# Tuning an antibody Fv against a DUF2190 family protein

The target is a DUF2190 family protein from Alphaproteobacteria: MKTYVQPGERITVTAAAAASAGDGVLIGNLFGVAFGDAEIGDSLTLATTGVYTMPKVSTDAFTVGAVAFWDDSNGVVTTDDDTGSNARIGLAVTAAGNPSASVNVRLDG

The starting Fv, numbered sequentially along each chain, is: VH: QVQLVQSGAEVKKPGSSVKVSCKASGGSLRRRAISWVRQAPGQGLEWMGGIFLVLDFTNYAQKFQGRVTITADESTSTAYMELSSLRSEDTAVYYCARDKGFLAALGFWGQGTLVTVSS VL: DIVMTQSPDSLAVSLGERATINCKSSQSLSYEGSEFADLAWYQQKPGQPPKLLIYWASIRASGVPDRFSGSGSGTDFTLTISSLQAEDVAVYYCQQDLNDTITFGQGTKVEIK

Folding the sequences together gives this model.
């Protein structure tokens, strides 16, 4: 099929900033989790689908099915859309209380 | 490269407190967890707790709840661990360690600080 | 609390031979459908801090020789040194980082036979 390029579950980009494995990375509206380490200018593979354990604002409480937003300035998941400034990245698939450090998020893809 | 440099060895009496410092260079403390891990002579590694500044989150191992306080000063890139009500079994080398990335294990370790508790 | 149990407690291996260290957790460290688990391996030489070898059960940290490999899933994990070198004499620890807490295995001492 000529229009098919790749599955889209993993996308390789050029790293615009240093990244460590497990980091959330937002490029415009493309969000993914880094599969490995990269320095600026390196190839970086992002997972764009699946469930990942991600850092969250410690006082934000998530219920299963709550919308997960990405605070890119702090590199964390939040319940706060910040008046549209925080991109939606997926849904919480486990409850995560106040306080706790992480939440499991199913990425929208 | 990230380097963690700890304060020097200390000798303490039972019942007193110790505060060990851990200064990071070559990287910020803010977006990575800093853990404190101790090792008694001839024994294994024991996690005491950690701090994650960007999350405003501090967590302690149950064994040390009430005796350990972990703090950090972002302006000086320094983390601290204070252990109170010292006993002889608290004699150990105390390490600070920074994770490599979220849930990607402790990639950077300080040189260790020997704390000796004796009468 | 997740208990991490290593075996053996000590191991003597001839130079150039394979060393195998096992680590068992009291609950699963894997996610369904994932190749990765929240499991790390560390090497500690006498008088030195621990050094990260393997994270996510199977990924070598930067600068770690390829003779070190990690495998396993669920509750059972293995560190393999394919051809033991003199500088590999150390104590090895597994470590989990699930639910905002960290626990280590008790350690495995590797010596030259």
């Amino acid at each position: 099929m000529k229009t098919y390029v790749q599955p889209g579950e993993r996308i390789t980009v050029t790293a615009a900033a240093a990244a460590s494995a497990g980091d959330g990375v937002l490029i415009g509206n493309l969000f993914g989790v880094a599969f490995g380490d990269a320095e600026i200018g390196d190839s970086l593979t992002l997972a764009t689908t699946g469930v990942y354990t991600m850092p969250k604002v410690s006082t934000d409480a998530f219920t299963v099915g709550a919308v997960a937003f990405w605070d890119d300035s702090n590199g964390v998941v939040t319940t706060d859309d910040d008046t549209g400034s925080n991109a939606r990245i997926g849904l919480a698939v486990t409850a995560a209380g106040n306080p706790s450090a992480s939440v499991n998020v199913r990425l929208d893809g | 490269q990230v380097q963690l440099v700890q304060s020097g060895a200390e000798v303490k009496k039972p019942g007193s407190s110790v505060k060990v410092s851990c200064k990071a260079s070559g990287g910020s403390l803010r977006r990575r967890a800093i853990s404190w891990v101790r090792q008694a002579p001839g024994q294994g590694l024991e996690w005491m707790g950690g701090i994650f500044l960007v999350l405003d989150f501090t967590n302690y191992a149950q064994k040390f709840q009430g005796r350990v306080t972990i703090t950090a000063d972002e302006s000086t890139s320094t983390a601290y661990m204070e252990l109170s009500s010292l006993r002889s079994e608290d004699t150990a080398v105390y390490y600070c360690a920074r994770d490599k990335g979220f849930l990607a294990a402790l990639g950077f370790w300080g040189q260790g600080t020997l704390v000796t508790v004796s009468s | 609390d997740i208990v991490m149990t290593q075996s053996p407690d000590s191991l003597a291996v001839s130079l150039g031979e394979r060393a195998t260290i096992n680590c068992k957790s009291s609950q699963s460290l894997s996610y369904e459908g994932s190749e990765f688990a929240d499991l790390a391996w560390y090497q500690q030489k006498p008088g030195q801090p621990p050094k990260l070898l393997i994270y996510w059960a199977s990924i070598r940290a930067s600068g770690v020789p390829d003779r070190f490999s990690g495998s396993g899933s669920g509750t059972d994990f293995t560190l393999t040194i394919s051809s033991l070198q003199a500088e590999d004499v150390a104590v090895y620890y597994c470590q989990q980082d699930l639910n905002d807490t960290i626990t280590f295995g008790q350690g495995t001492k590797v010596e030259i036979k």

Nothing here was measured in a lab; all structures and binding effects are computational predictions.

1. The first mutant is VH p.Leu103Lys/VL p.Asp38Phe. VH Leu103, in CDR-H3, rests against target Thr53, while VL Asp38, in CDR-L1, has no lasting contact. The binder bearing both swaps is predicted to engage the target more tightly than the starting design, and it becomes the best design so far. Both new side chains lie against Thr53. Lysine's hydrocarbon stem may stand in for leucine while the ring adds nonpolar surface, but their contributions cannot be separated.

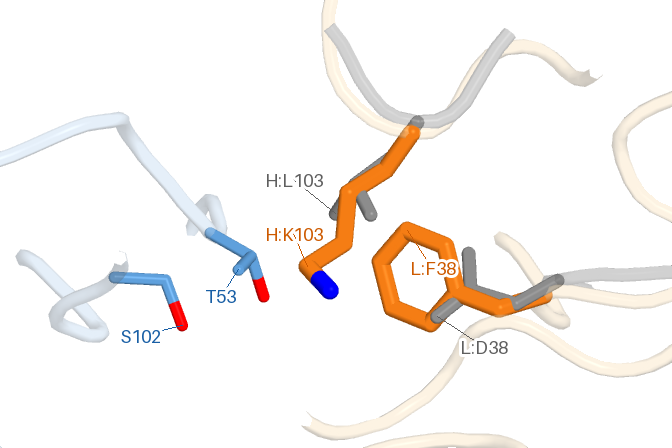
VH p.Leu103Lys/VL p.Asp38Phe near target Thr53 and Ser102, with old side chains gray, new ones orange and target residues blue. The close-ups each come from a single predicted structure, whose polar contacts are dashed; the text counts only contacts that most of the models share.

2. VH p.Val54Leu lengthens a CDR-H2 side chain that touches target Asn74. The computed effect is unfavorable for binding, so valine stays. Leucine also reaches target Val76, and VH Arg31 gains a hydrogen bond to the backbone of target Asn74, but VH Arg30 loses its bond to that residue. The extra bulk may disturb the neighboring arginines.

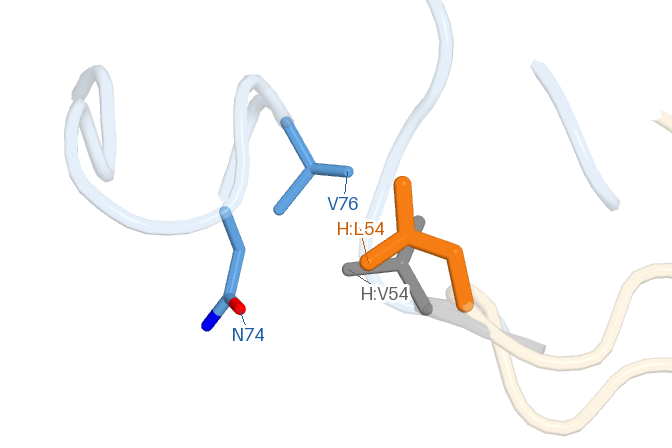
VH p.Val54Leu beside target Asn74 and Val76.

3. VL p.Asp100Leu replaces a CDR-L3 aspartate that hydrogen-bonds to the backbone of target Ala101. Our model suggests that the swap greatly hinders recognition, and it is dropped. The mutant has no reliable bound arrangement to inspect. Leucine is close to aspartate in size but cannot accept a hydrogen bond, so losing that polar link is a plausible cause.

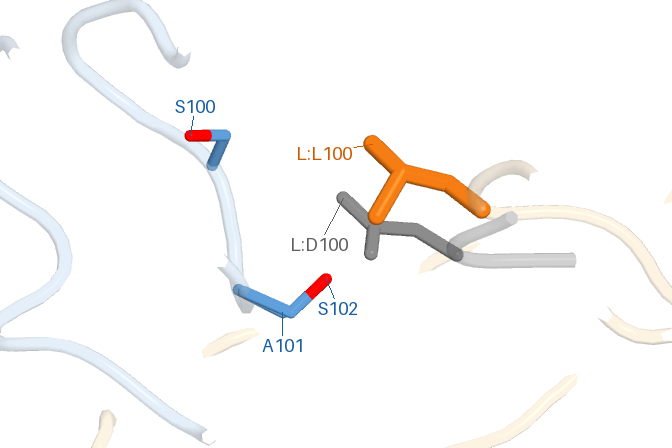
VL p.Asp100Leu near target Ser100, Ala101 and Ser102.

4. VL p.Ser34Thr adds a methyl group to a CDR-L1 residue that only grazes target Val51. This mutant is expected to hold the target more tightly than the best design so far, and takes its place. Threonine nestles against target Phe35 and Tyr52, while VL Tyr31 trades contact with target Asn104 for Tyr52. Farther off, VH Val54 reaches target Val76 and VH Leu55 gains a backbone-to-backbone hydrogen bond with target Ser58. The methyl probably improves the fit against the aromatic residues without giving up the hydroxyl.

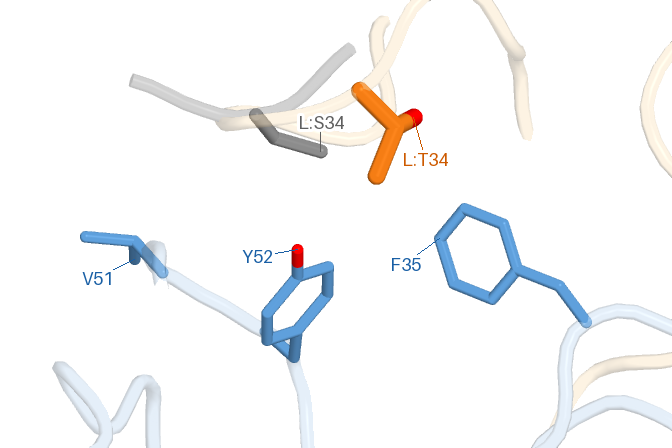
VL p.Ser34Thr with target Phe35, Val51 and Tyr52.

5. VH p.Phe102Leu removes a CDR-H3 ring that sits against target Thr53, Met54, Pro55 and Ser102. The predicted effect is strongly unfavorable, and phenylalanine is kept. Leucine still touches Thr53, Met54 and Pro55 but no longer reaches Ser102. Hydrophobicity alone seems insufficient here, and the flat ring's particular shape probably matters.

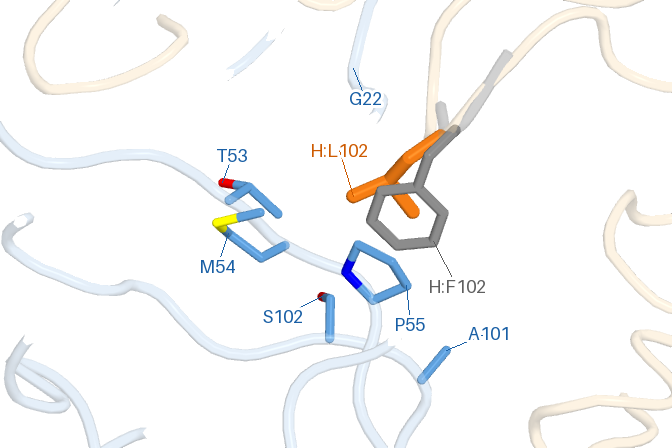
VH p.Phe102Leu among target Gly22, Thr53, Met54, Pro55 and Ser102.

6. VL p.Glu32Ile changes a CDR-L1 residue that just brushes target Val51. Our model suggests that this enhances recognition, and the mutant becomes the best design so far. Isoleucine hardly touches Val51 either, so the contacts do not explain the gain. Removing a negative charge near an acidic target could help, but that is conjecture.

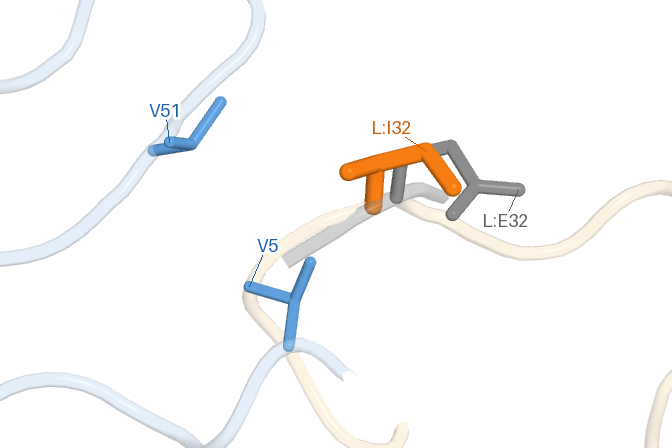
VL p.Glu32Ile near target Val5 and Val51.

7. Next comes VH p.Val54Ala/VL p.Gly33Tyr. VH Val54 now touches target Asn74 and Val76, and VL Gly33, in CDR-L1, skims target Arg10, Val51 and Tyr52. The binder bearing this pair is predicted to engage less tightly than the best design so far, and is set aside. Alanine keeps only Asn74, tyrosine meets target Val51 and Val93, and VL Asp100 settles against target Ala101. However, VL Tyr31 leaves target Tyr52, VL Thr34 leaves target Phe35, and VH Ala104 leaves target Ala21. The new ring may displace its loop, though this mutant cannot assign blame to either swap.

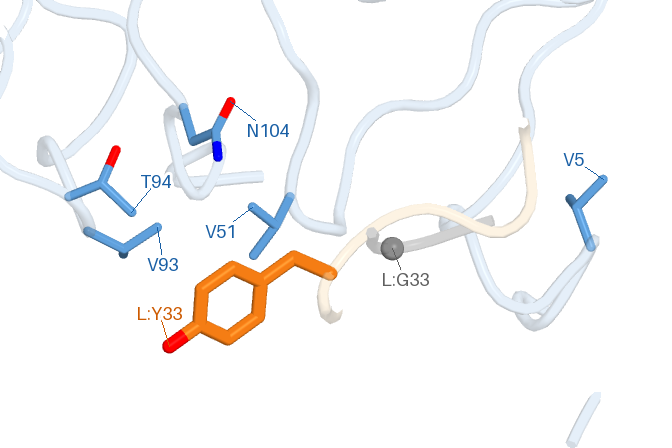
VL p.Gly33Tyr with target Val5, Val51, Val93, Thr94 and Asn104.

8. VH p.Asp56Gly/VL p.Gly33Tyr pairs the same light-chain swap with one in CDR-H2, where the backbone of VH Asp56 hydrogen-bonds to target Ser58. The modelled effect is unfavorable, and neither swap is kept. Glycine preserves the backbone bond, while the tyrosine finds no stable partner. VL Tyr31 loses target Tyr52 and Thr53, and VH Ala104 again loses target Ala21. Similar losses in both tyrosine mutants suggest that VL position 33 needs glycine's smallness or flexibility, although the swap is not tested alone.

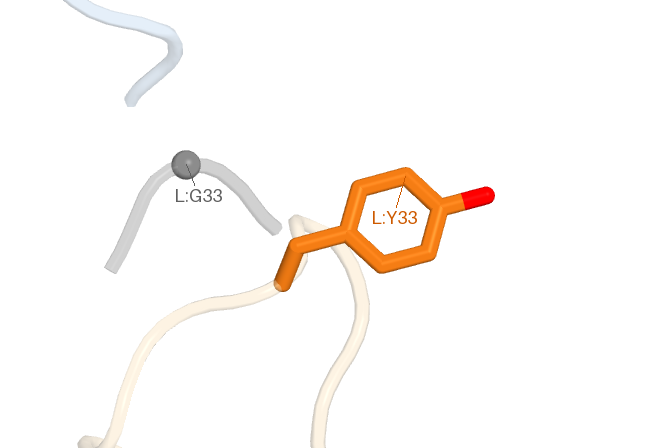
VL p.Gly33Tyr, with the old binder laid onto the new pose and no target residue close enough to draw.

9. VH p.Arg32Lys/p.Phe102Leu combines the earlier CDR-H3 swap with one in CDR-H1. VH Arg32 hydrogen-bonds to target Ser20 and forms a salt bridge with target Asp23, while VH Phe102 covers target Thr53 through Pro55 and Ser102. Our model suggests that the pair severely hinders recognition, so it is discarded. No dependable pose emerges. Lysine keeps the charge but lacks arginine's forked hydrogen-bonding group; still, the leucine swap is very costly by itself, so lysine's share is unknown.

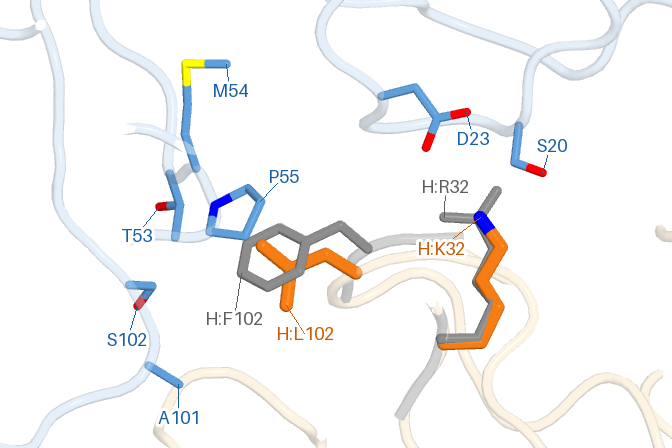
VH p.Arg32Lys/p.Phe102Leu near target Ser20, Asp23, Thr53, Met54 and Pro55.

10. In VH p.Arg31Tyr/p.Asp56Leu, the outgoing CDR-H1 arginine leans on target Asn74 and hydrogen-bonds to the backbone of target Ser73. The aspartate holds target Ser58 through its own backbone. This binder is expected to grip less tightly than the best design so far, and is not carried forward. Tyrosine keeps the Asn74 contact without the hydrogen bond, leucine keeps the Ser58 bond, and VH Phe57 slips off target Pro99. Arginine may suit the polar loop better than a ring does, but either swap could be responsible.

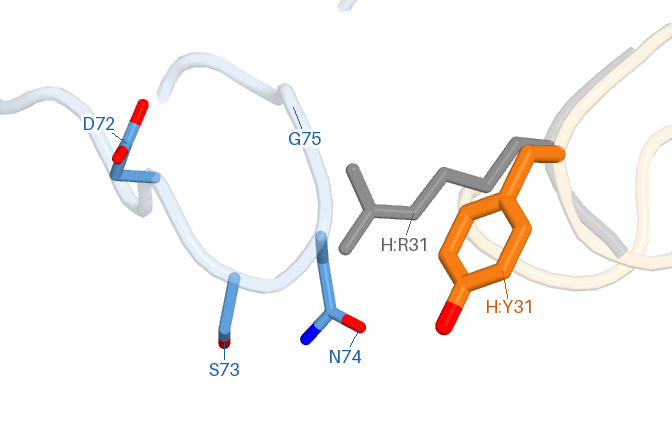
VH p.Arg31Tyr beside target Asp72, Ser73, Asn74 and Gly75.

11. VH p.Leu29Ile/p.Val54Ala alters a CDR-H1 leucine with no consistent target contact, along with the valine touching target Asn74 and Val76. The computed effect is favorable, making this the best design so far. Isoleucine also stays clear of the target, and alanine retains only Asn74, so no new contact accounts for the result. The neighboring loops may settle together better, though neither swap can claim the credit. Alanine is at least tolerated here, which adds to the suspicion on VL Tyr33 in mutant 7.

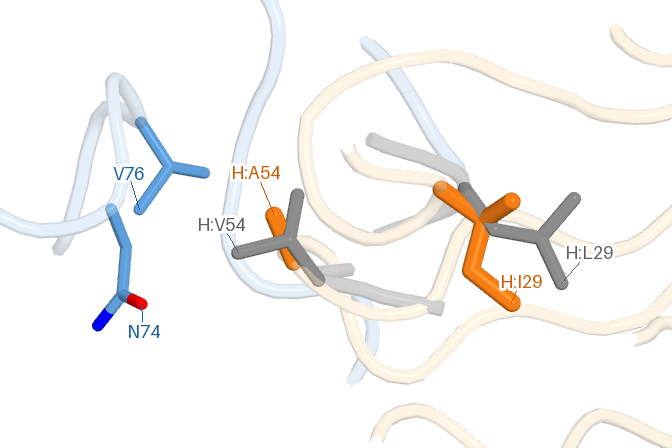
VH p.Leu29Ile/p.Val54Ala near target Asn74 and Val76.

12. VH p.Gly101Tyr puts a ring on a CDR-H3 glycine that lightly touches target Ser20, Ala21 and Asp23. Our model suggests that this sharply hinders recognition, and glycine stays. Tyrosine presses against target Ser20, Ala21 and Asp37 and hydrogen-bonds to Asp37, while VL Asp100 gains contact with target Ala101. Yet VH Ala54 loses target Asn74, VH Phe102 loses target Gly22, and VH Ala104 loses target Ala21. The ring probably earns its contacts by pushing the loop out of place.

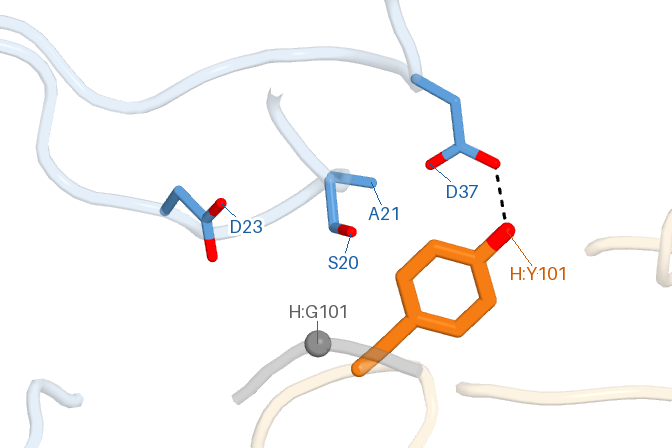
VH p.Gly101Tyr with target Ser20, Ala21, Asp23 and Asp37.

13. VH p.Phe102Tyr adds a hydroxyl to the ring that now contacts target Gly22, Thr53, Met54, Pro55 and Ser102. The mutant is predicted to engage far less tightly than the best design so far, and is rejected. The model cannot place it on the target with confidence. The hydroxyl may lack room or a hydrogen-bonding partner; together with the leucine result, this points to a site closely matched to phenylalanine.

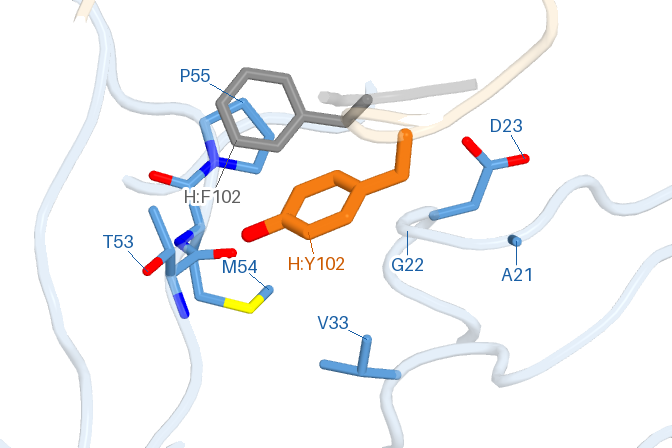
VH p.Phe102Tyr laid onto the earlier design's pose, near target Gly22, Asp23, Val33, Thr53, Met54 and Pro55.

14. VH p.Leu55Gln replaces a CDR-H2 leucine that lies against target Pro55, Val76 and Ala101 and bonds through its backbone to target Ser58. The predicted effect is unfavorable, so leucine remains. Glutamine keeps Pro55, Ala101 and Ser58 and adds hydrogen bonds to the backbones of target Lys56 and Ala101, while VH Arg31 gains contact with target Ser73. But glutamine loses Val76, and VH Phe102 loses target Ser102. The new bonds probably fail to repay the cost of burying a polar amide in a nonpolar patch.

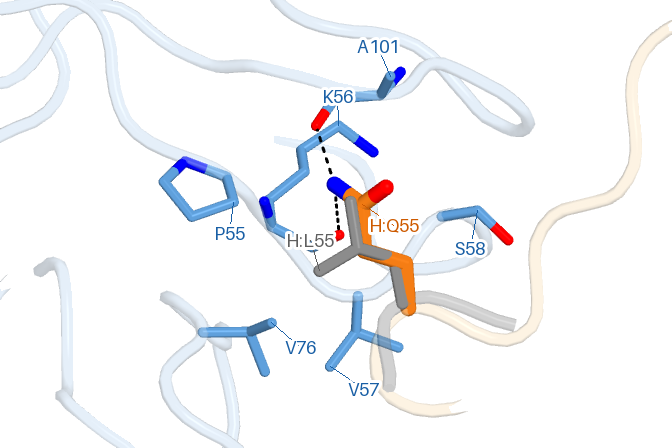
VH p.Leu55Gln among target Pro55, Lys56, Val57, Ser58, Val76 and Ala101.

The best design overall is mutant 11, which carries VH p.Leu29Ile/p.Val54Ala/p.Leu103Lys and VL p.Glu32Ile/p.Ser34Thr/p.Asp38Phe. It is predicted to bind far better than the starting design, with a confidently modelled interface.

Its sequence is: VH: QVQLVQSGAEVKKPGSSVKVSCKASGGSIRRRAISWVRQAPGQGLEWMGGIFLALDFTNYAQKFQGRVTITADESTSTAYMELSSLRSEDTAVYYCARDKGFKAALGFWGQGTLVTVSS VL: DIVMTQSPDSLAVSLGERATINCKSSQSLSYIGTEFAFLAWYQQKPGQPPKLLIYWASIRASGVPDRFSGSGSGTDFTLTISSLQAEDVAVYYCQQDLNDTITFGQGTKVEIK

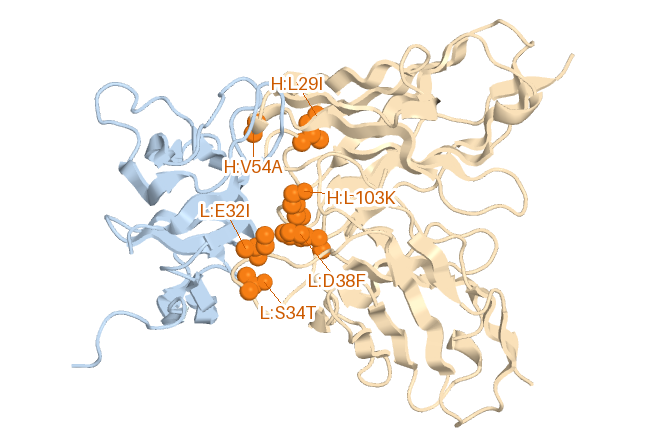
The whole final complex, with the target pale blue, the binder pale orange and side chains that differ from the start shown as orange spheres.

So what does this target want? The predictions favor a closely fitted nonpolar center: phenylalanine at VH 102 over target Thr53 to Pro55, and leucine at VH 55 against target Pro55, Val76 and Ala101. VH Phe57 extends that surface across target Pro99 to Ala101. In CDR-L1, they favor threonine at VL 34 against target Phe35 and Tyr52, and isoleucine over glutamate at VL 32. VH Lys103 and VL Phe38 are favored as a pair around target Thr53, as are VH Ile29 and Ala54 on the side facing target Asn74.

Around that center, the predictions favor polar partners, most clearly VL Asp100 at the backbone of target Ala101. The modelled interface also keeps VH Arg30 and Arg31 on the target's Asp72 to Asn74 loop, and salt bridges from VH Arg32, VH Lys100 and VL Glu35 to target Asp23, Asp37 and Arg10, respectively, though these are not tested individually.

The predictions disfavor leucine or tyrosine at VH 102, glutamine at VH 55, leucine at VL 100, and extra bulk at VH 54, VH 101 and probably VL 33. Here, new contacts tend to pay off only when the existing fit survives them.